# Fitting an antibody Fv to ribosomal protein S9

The target was ribosomal protein S9 from Ochrophyta, a component of the small ribosomal subunit. Its site combined hydrophobic helical surfaces with acidic side chains and polar loops.

Target sequence: MIENNINLFTGIGKRKTSVAKVFLKEGSGILTVNNKSFDDFFSGIKEEQEFIKSPFLLVDLSNQYNIDIKVKGGGISSQLDAIRLAIAKAVCMINSNYRQILNQKLMLRRDSRIKERRKYGLKKARKASQYSKR

Starting Fv: VH: EVQLQQSGAELVRPGALVKLSCKASGFSVRRHKIHWVKQRPEQGLEWIGWILRLVDYTIYDPRFRGKASITADTSSNTAYLQLSSLTSEDAAVYYCATVSPGVIGSIAYWGQGTTLTVSA VL: DIQMTQSPSSLFASLGGKVTITCKASQDIEKFLAWFQHKPGKGPRLLIHYASRLAPGIPSRFSGSGSGRDYSFSISNLEPEDIATYYCLQTSGDPTFGGGTKLEIK

Backbone model:
């Protein structure tokens, strides 16, 4: 039998007018957005790539799945939120026990970002104003 | 190359507080969970908790709440385990650990361990 | 949380022989189970991940299998350096270790 994507995990996330669909397959952590690299699609906001991958970090799956993202509609901020949600939903398909963990931490992920969730782009990348460490 | 270098052995008094360190190289403690594990010969390995600084979240096994406090400093790339109100039950070897890219859903890289002795 | 019951707690075996250790989870852990070797004075060493996959650099005489709640780990062609304590670890939920198995070789 030719590989039929039995272990292809998917998720859909929506935020305002943004819709993201994510496809996960075992791999090395290669991430694409509409057939482009993250940096090519979302120029100047490299740090946001790590935040959208946070569902993998929360369950110790870093760099173990290739992430194919199809996103449309809305602006950059709503697209990133839609992508993060889509990734979280797809990760829940990998292991049903992850749903409990990710549901609570998805709210915390949003709260963790409220310290200075600002416009995306160069300002965030330069970290011109940092919080004190605790 | 991924490495976790833990602080040296500690000898402390009952009731005191101790802070153990785990310095990472080859990766960022901000973007990776750092787990802490307690090892006693008769009790085996016990998971204490983990921290993920990217989202400022820590979680503990219920048996260690009120005993352990896990923090991390991204500027020094170091994680810490603080243990309070020390008793003889806290005498153990403590490990920090993290995941590996070639491993699915498991801890692969371990520090060398820090021995904690609690004197009477 | 997910409890792991590891058996046996200790084993005696002969060089060149084979041993099998089991872990049973209190609920389905969907193959998110690892096996570790632990020797005094050293950090634990990952042997098997995802129930059956060898970790990098681990010889094929180590093997793992299982699904759902029931998992097995075997060492064949036992060597003197295999004297250690072995642990399973589930990571489907918040991590929990099995109670360990002390292996002695005669």
């Amino acid at each position: 039998m030719i590989e039929n994507n039995i272990n292809l995990f998917t998720g859909i996330g929506k935020r305002k007018t943004s819709v993201a669909k994510v496809f996960l397959k075992e791999g090395s952590g290669i991430l694409t957005v509409n057939n482009k690299s993250f940096d090519d699609f979302f120029s100047g906001i490299k740090e946001e790539q790590e935040f959208i991958k946070s569902p993998f970090l929360l369950v110790d799956l870093s760099n173990q799945y290739n992430i194919d993202i199809k996103v449309k509609g809305g602006g950059i901020s709503s697209q990133l939120d839609a992508i993060r949600l889509a990734i979280a939903k797809a990760v829940c398909m990998i292991n049903s026990n992850y749903r409990q963990i990710l549901n609570q931490k998805l709210m915390l992920r949003r709260d963790s970002r409220i310290k200075e969730r600002r416009k995306y782009g160069l300002k965030k990348a330069r970290k011109a104003s940092q919080y004190s460490k605790r | 190359e991924v490495q976790l270098q833990q602080s040296g052995a500690e000898l402390v008094r009952p009731g005191a507080l101790v802070k153990l360190s785990c310095k990472a190289s080859g990766f960022s403690v901000r973007r990776h969970k750092i787990h802490w594990v307690k090892q006693r010969p008769e009790q085996g390995l016990e998971w204490i908790g983990w921290i993920l600084r990217l989202v400022d979240y820590t979680i503990y096994d219920p048996r260690f709440r009120g005993k352990a406090s896990i923090t991390a400093d991204t500027s020094s790339n170091t994680a810490y385990l603080q243990l309070s109100s020390l008793t003889s039950e806290d005498a153990a070897v403590y490990y920090c650990a993290t995941v590996s890219p070639g491993v699915i859903g498991s801890i692969a890289y371990w520090g060398q361990g820090t021995t904690l002795t609690v004197s009477a | 949380d997910i409890q792991m019951t590891q058996s046996p707690s200790s084993l005696f075996a002969s060089l060149g022989g084979k041993v099998t250790i089991t872990c049973k989870a209190s609920q389905d852990i969907e193959k998110f189970l690892a096996w570790f070797q632990h020797k005094p004075g050293k950090g634990p060493r990952l042997l098997i991940h995802y129930a059956s996959r060898l970790a990098p650099g681990i010889p094929s005489r180590f093997s793992g299998s299982g699904s759902g709640r029931d998992y097995s780990f075997s060492i064949s062609n036992l060597e003197p350096e295999d004297i250690a304590t072995y642990y399973c670890l589930q990571t489907s939920g918040d991590p929990t270790f099995g109670g360990g198995t002390k292996l002695e070789i005669k």

Binder residues are marked VH or VL, and all others belong to the target; numbering is sequential along each chain. Every structure, and every judgment that binding rose, fell or held, was computed rather than measured. Each variant was built from the best design so far, called the parent.

## 1. VH Val55, VH Pro101 and VL Phe32

This variant had leucine in place of VH Val55, asparagine in place of VH Pro101 and tyrosine in place of VL Phe32. The valine had touched Arg109, the proline had grazed Ser62 and Gln64, and the phenylalanine had rested against Ile94, Asn95 and Tyr98. The replacements were about neutral for predicted affinity and were not kept.

In a shifted pose, leucine met Phe51, Ser54 and Leu58, the asparagine's backbone hydrogen-bonded to Gln64, and tyrosine lost Ile94. Gains and losses may have cancelled.

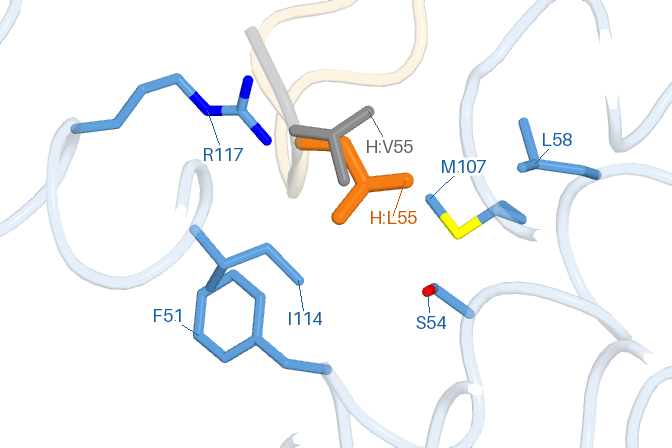
Leucine (orange) in place of VH Val55 (gray) near target Phe51, Ser54 and Leu58 (blue), with the parent overlaid on the new pose. Only one of the repeated predictions is pictured each time, with dashes for its possible hydrogen bonds; the text follows the consensus of the predictions, so the two can differ.

## 2. VH Tyr57

Alanine was put in place of VH Tyr57, which had leaned on Lys105. This binder outperformed the parent in the predictions and succeeded it.

Alanine still touched Lys105, while VH Trp50 and VH Ile59 gained contact with Ile101. Removing the ring probably let these neighbours settle closer.

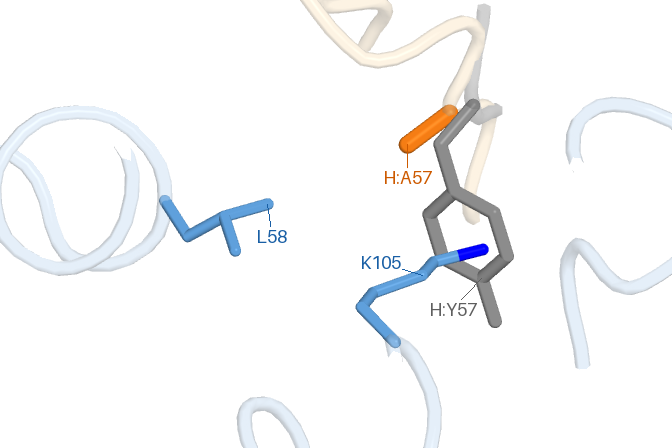
Alanine in place of VH Tyr57 near Leu58 and Lys105, with the parent overlaid on the new pose.

## 3. VH Leu54, VH Asp56 and VL Ser92

Tyrosines stood in place of VH Leu54 and VH Asp56, and lysine in place of VL Ser92. Leucine had contacted Glu50 and Phe51, aspartate had no lasting partner, and serine had hydrogen-bonded to Asn95 and Asn97. Modelled engagement waned sharply, and the parent stayed.

The pose moved: VH Tyr54 reached Leu57 and Asp111, VH Tyr56 only skimmed the target, and lysine lacked the serine's hydrogen bonds. VH Arg30 also lost its Glu50 salt bridge. These polar losses plausibly mattered, though no single replacement could be blamed.

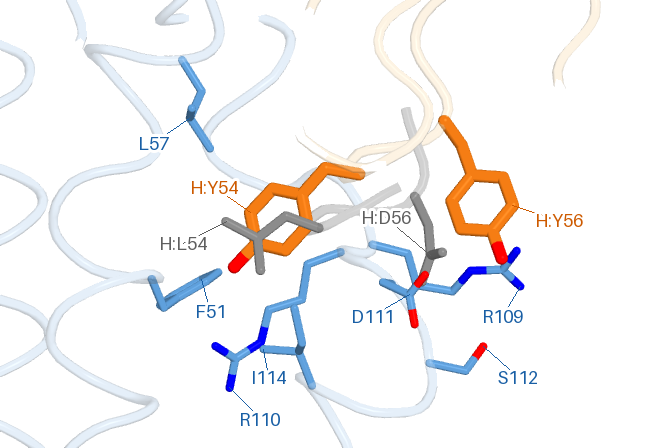
Tyrosines in place of VH Leu54 and VH Asp56, with Phe51, Leu57 and Asp111.

## 4. VH Lys33, Ile59 and Ile104

The variant carried tryptophan in place of VH Lys33, glutamate in place of VH Ile59 and tryptophan in place of VH Ile104. Lysine had salt-bridged Asp60 and hydrogen-bonded to the Leu58 backbone; VH Ile59 had touched Ile101 and Lys105, and VH Ile104 had brushed Leu61 and Gln64. In short, binding was likely far worse, and the variant was dropped.

No reliable pose emerged, so contacts could not explain the result.

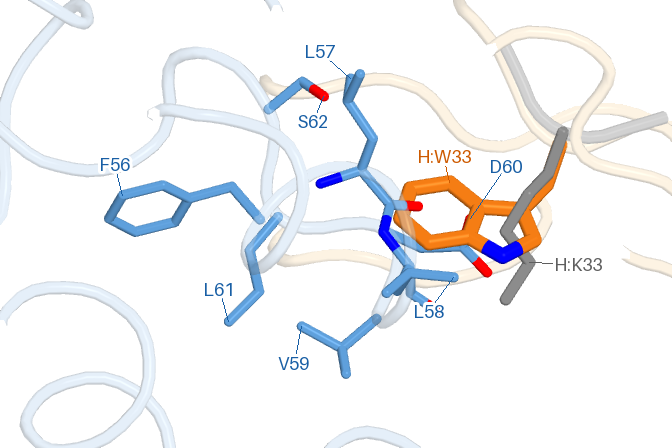
Tryptophan in place of VH Lys33, overlaid on the parent's pose near Leu58 and Asp60.

## 5. VH Arg31 and VL Phe32

Lysine went in place of VH Arg31, a salt-bridge partner of Glu50, and leucine in place of VL Phe32, which had touched Ile94, Asn95 and Tyr98. Carrying both, the binder was essentially unchanged in predicted binding, and the parent remained.

Despite a shifted pose, lysine kept the bridge and leucine kept Asn95 and Tyr98. Preserving charge and hydrophobicity apparently sufficed.

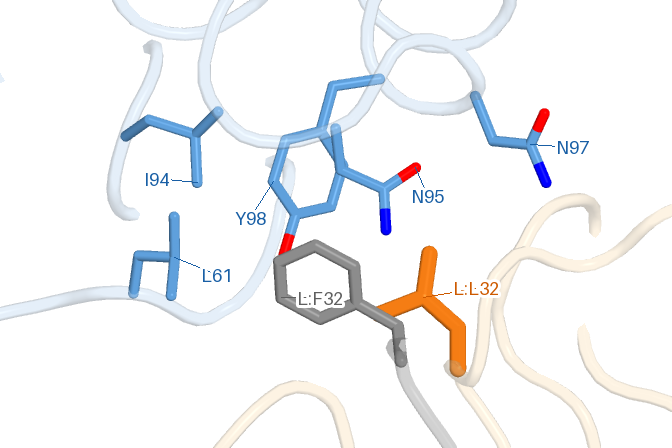
Leucine in place of VL Phe32, with Ile94, Asn95 and Tyr98.

## 6. VH Asp56

Consider glutamate in place of VH Asp56, which had made no persistent contact. Computed affinity was neither raised nor lowered, so aspartate stayed.

Glutamate found no steady partner either, suggesting that extra reach offered nothing with this charge.

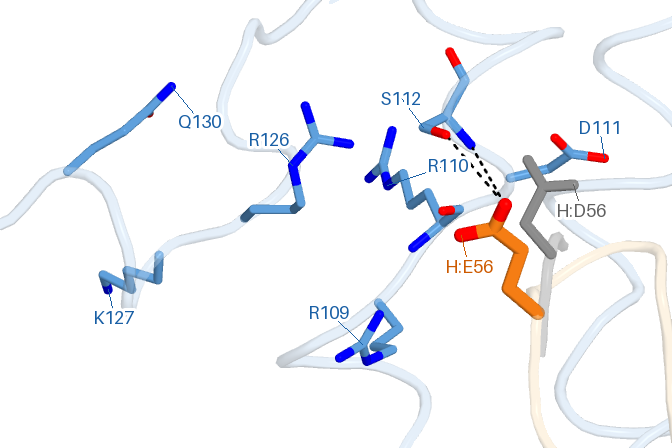
Glutamate in place of VH Asp56, with Arg109, Arg110 and Asp111.

## 7. VH Lys33

Leucine was tried in place of VH Lys33, the partner of Asp60 and the Leu58 backbone. The replacement greatly reduced predicted affinity and was discarded.

Leucine still lay against both residues, but the salt bridge and hydrogen bond vanished and the pose shifted. Packing alone seemed no substitute for a charged hydrogen-bond donor.

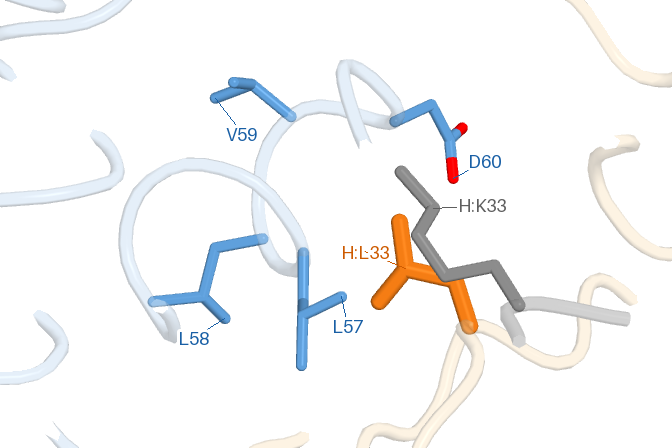
Leucine in place of VH Lys33, with Leu58 and Asp60.

## 8. VH Lys33 and VL Thr91

Next came arginine in place of VH Lys33 and asparagine in place of VL Thr91. Lysine had held Leu58 and Asp60, while threonine had scarcely reached Tyr98. This binder was predicted to outperform the parent, and both replacements were carried forward.

Arginine preserved the lysine's bonds, and asparagine added a hydrogen bond to Asp60. Although two backbone hydrogen bonds disappeared elsewhere, another formed to Gln64. Fuller pairing of the Asp60 carboxylate may have helped, but neither replacement was tested alone.

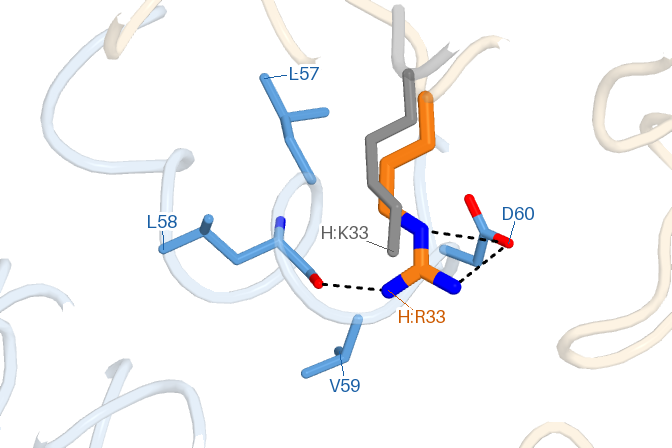
Arginine in place of VH Lys33, with Leu58 and Asp60.

## 9. VH Ile59, VH Ile104 and VL Phe32

This variant had valine in place of VH Ile59, leucine in place of VH Ile104 and methionine in place of VL Phe32. The first isoleucine had touched Ile101, the second had grazed Glu26, Leu61, Gln64 and Tyr65, and phenylalanine had contacted Ile94, Asn95 and Tyr98. Modelled engagement intensified, making this the parent.

Leucine settled against Gln64 and Tyr65, valine and methionine made only light contact, and the VL Ile29 backbone gained a hydrogen bond to Asn95. The combination may have improved the overall fit.

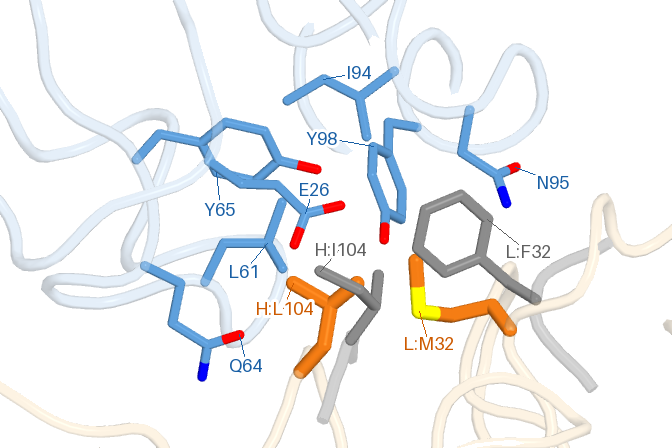
Leucine in place of VH Ile104 and methionine in place of VL Phe32, with Gln64, Tyr65, Asn95 and Tyr98.

## 10. VH Arg30, VL Asp28 and VL Glu30

Histidines went in place of VH Arg30 and VL Asp28, and glutamine in place of VL Glu30. Arginine had salt-bridged Glu50, the aspartate's backbone had hydrogen-bonded to Asn97, and glutamate to Ser96. The computed verdict was likely worse binding, so the parent stood.

VL His28 kept the backbone bond, but VH His30 merely brushed Glu50, and glutamine traded Ser96 for Asn97. Losing the salt bridge, the Ser96 bonds or both could explain the decline.

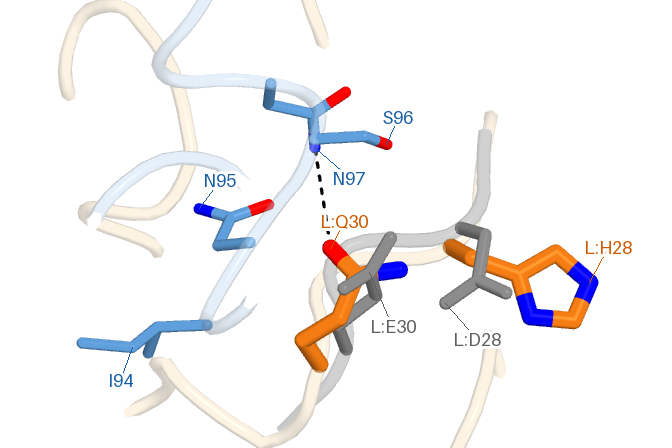
Glutamine in place of VL Glu30 and histidine in place of VL Asp28, with Asn95, Ser96 and Asn97.

## 11. VH Asp56 and Val99

Glutamine stood in place of VH Asp56, which had lacked a steady partner, and lysine in place of VH Val99, which had rested on Asp60. Carrying these, the binder was severely impaired in predicted binding and was set aside.

Lysine touched Asp60, Leu61 and Ser62 and hydrogen-bonded to the Ser62 backbone, yet formed no salt bridge. VL Asn91 lost its bond to Asp60. The long side chain may have crowded that region, although the glutamine could also have contributed.

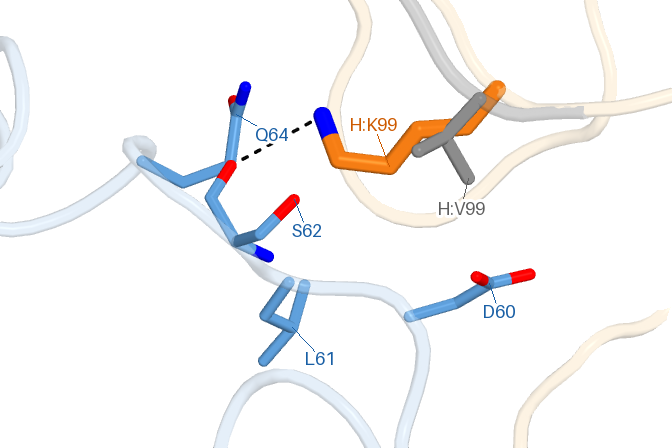
Lysine in place of VH Val99, with Asp60, Leu61 and Ser62.

## 12. VL Gln27

Consider serine in place of VL Gln27, which had hydrogen-bonded to Asn97. Expected affinity stayed about level, and glutamine was retained.

Serine made no lasting contact, suggesting that this hydrogen bond was worth little.

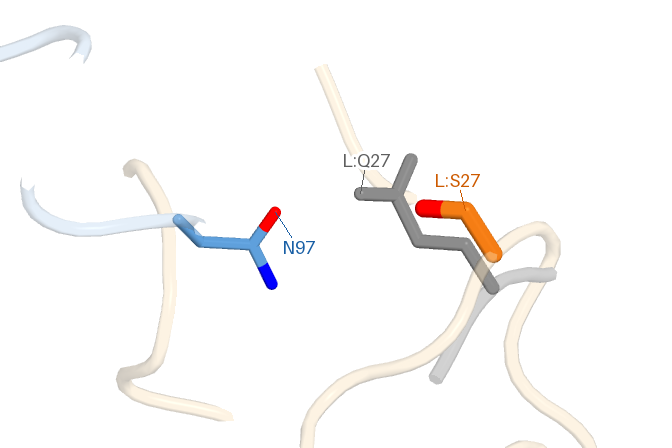
Serine in place of VL Gln27, with Asn97.

## 13. VL Ser92

Threonine was put in place of VL Ser92, a hydrogen-bond partner of Asn95 and Asn97. The replacement was roughly neutral for computed affinity and was not adopted.

Threonine lost both bonds but lay against Asn97, and the VH Ser100 backbone bonded to Gln64, perhaps compensating.

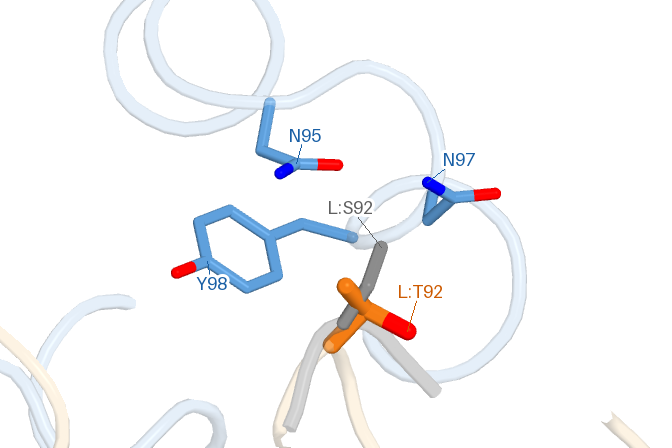
Threonine in place of VL Ser92, with Asn95, Asn97 and Tyr98.

## 14. VH Leu54

Glutamine went in place of VH Leu54, which had sat against Glu50 and Phe51. In the predictions this binder performed like the parent, which was kept.

Glutamine hydrogen-bonded to Ser54 and the Glu50 backbone and touched Leu57, but left Phe51. The new bonds may only have repaid the cost of stripping water from an amide.

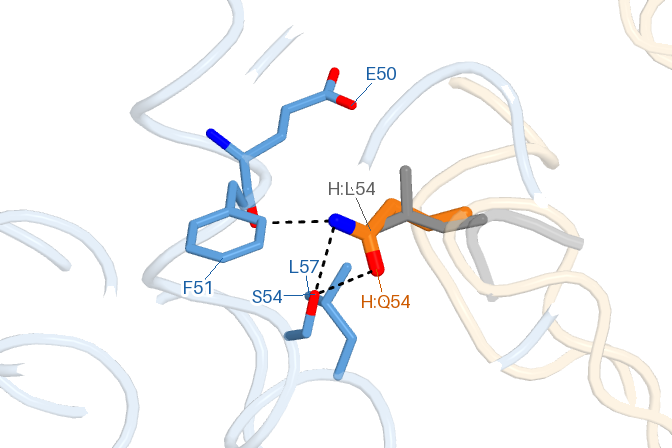
Glutamine in place of VH Leu54, with Glu50, Phe51, Ser54 and Leu57.

## 15. VH His32, VL Met32 and VL Ser92

The variant carried glutamine in place of VH His32, histidine in place of VL Met32 and leucine in place of VL Ser92. VH His32 had grazed Ser62, methionine had brushed Asn95 and Tyr98, and serine had bonded to Asn95 and Asn97. The prediction, in short, was far worse binding, and the parent remained.

The complex could not be modelled confidently, leaving the cause unknown.

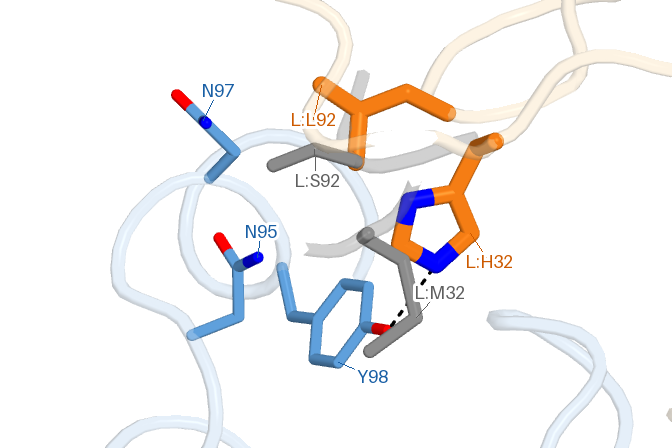
Leucine in place of VL Ser92 and histidine in place of VL Met32, with Asn95, Asn97 and Tyr98.

## What the target wanted from a binder

Variant 9 was the best overall, predicted to bind far better than the start through a confidently modelled interface. It had acquired VH Arg33, VH Ala57, VH Val59, VH Leu104, VL Met32 and VL Asn91.

Final Fv: VH: EVQLQQSGAELVRPGALVKLSCKASGFSVRRHRIHWVKQRPEQGLEWIGWILRLVDATVYDPRFRGKASITADTSSNTAYLQLSSLTSEDAAVYYCATVSPGVLGSIAYWGQGTTLTVSA VL: DIQMTQSPSSLFASLGGKVTITCKASQDIEKMLAWFQHKPGKGPRLLIHYASRLAPGIPSRFSGSGSGRDYSFSISNLEPEDIATYYCLQNSGDPTFGGGTKLEIK

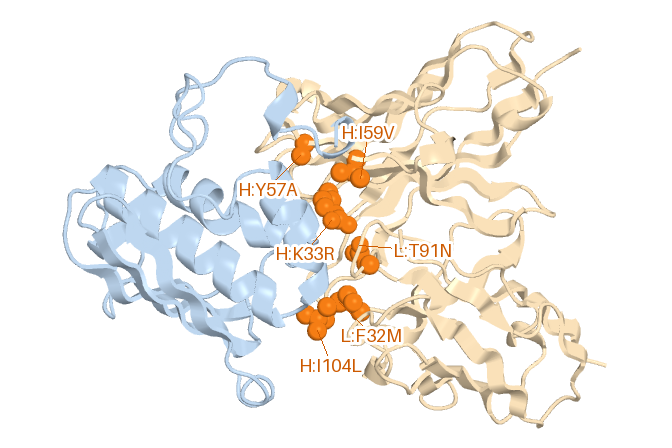
The final complex, with the target pale blue, the binder pale orange and side chains differing from the start as orange spheres.

The predictions most clearly favored a positive hydrogen-bond donor at VH 33, facing Asp60 and the Leu58 backbone. In the best design, VH His35 and VL Asn91 also bonded to Asp60, beside a compact VH Val99. Hydrophobic VH Trp50, VH Leu52 and VH Val55 covered Leu58, and a small residue at VH 57 gave the only gain traced to one replacement. Elsewhere, VH Arg30 and VH Arg31 paired with Glu50, VL Arg53 with Glu26 and VL Glu30 with Ser96, while VH Leu104 lay against Gln64 and Tyr65.

The predictions tolerated glutamine at VH 54, serine at VL 27, threonine at VL 92 and several largely hydrophobic residues at VL 32. They disfavored removing the charge at VH 33. Less certainly, because the replacements came in groups, they also argued against lysine at VH 99, tyrosines at VH 54 and VH 56, large side chains at VL 92, and giving up VH Arg30 or VL Glu30.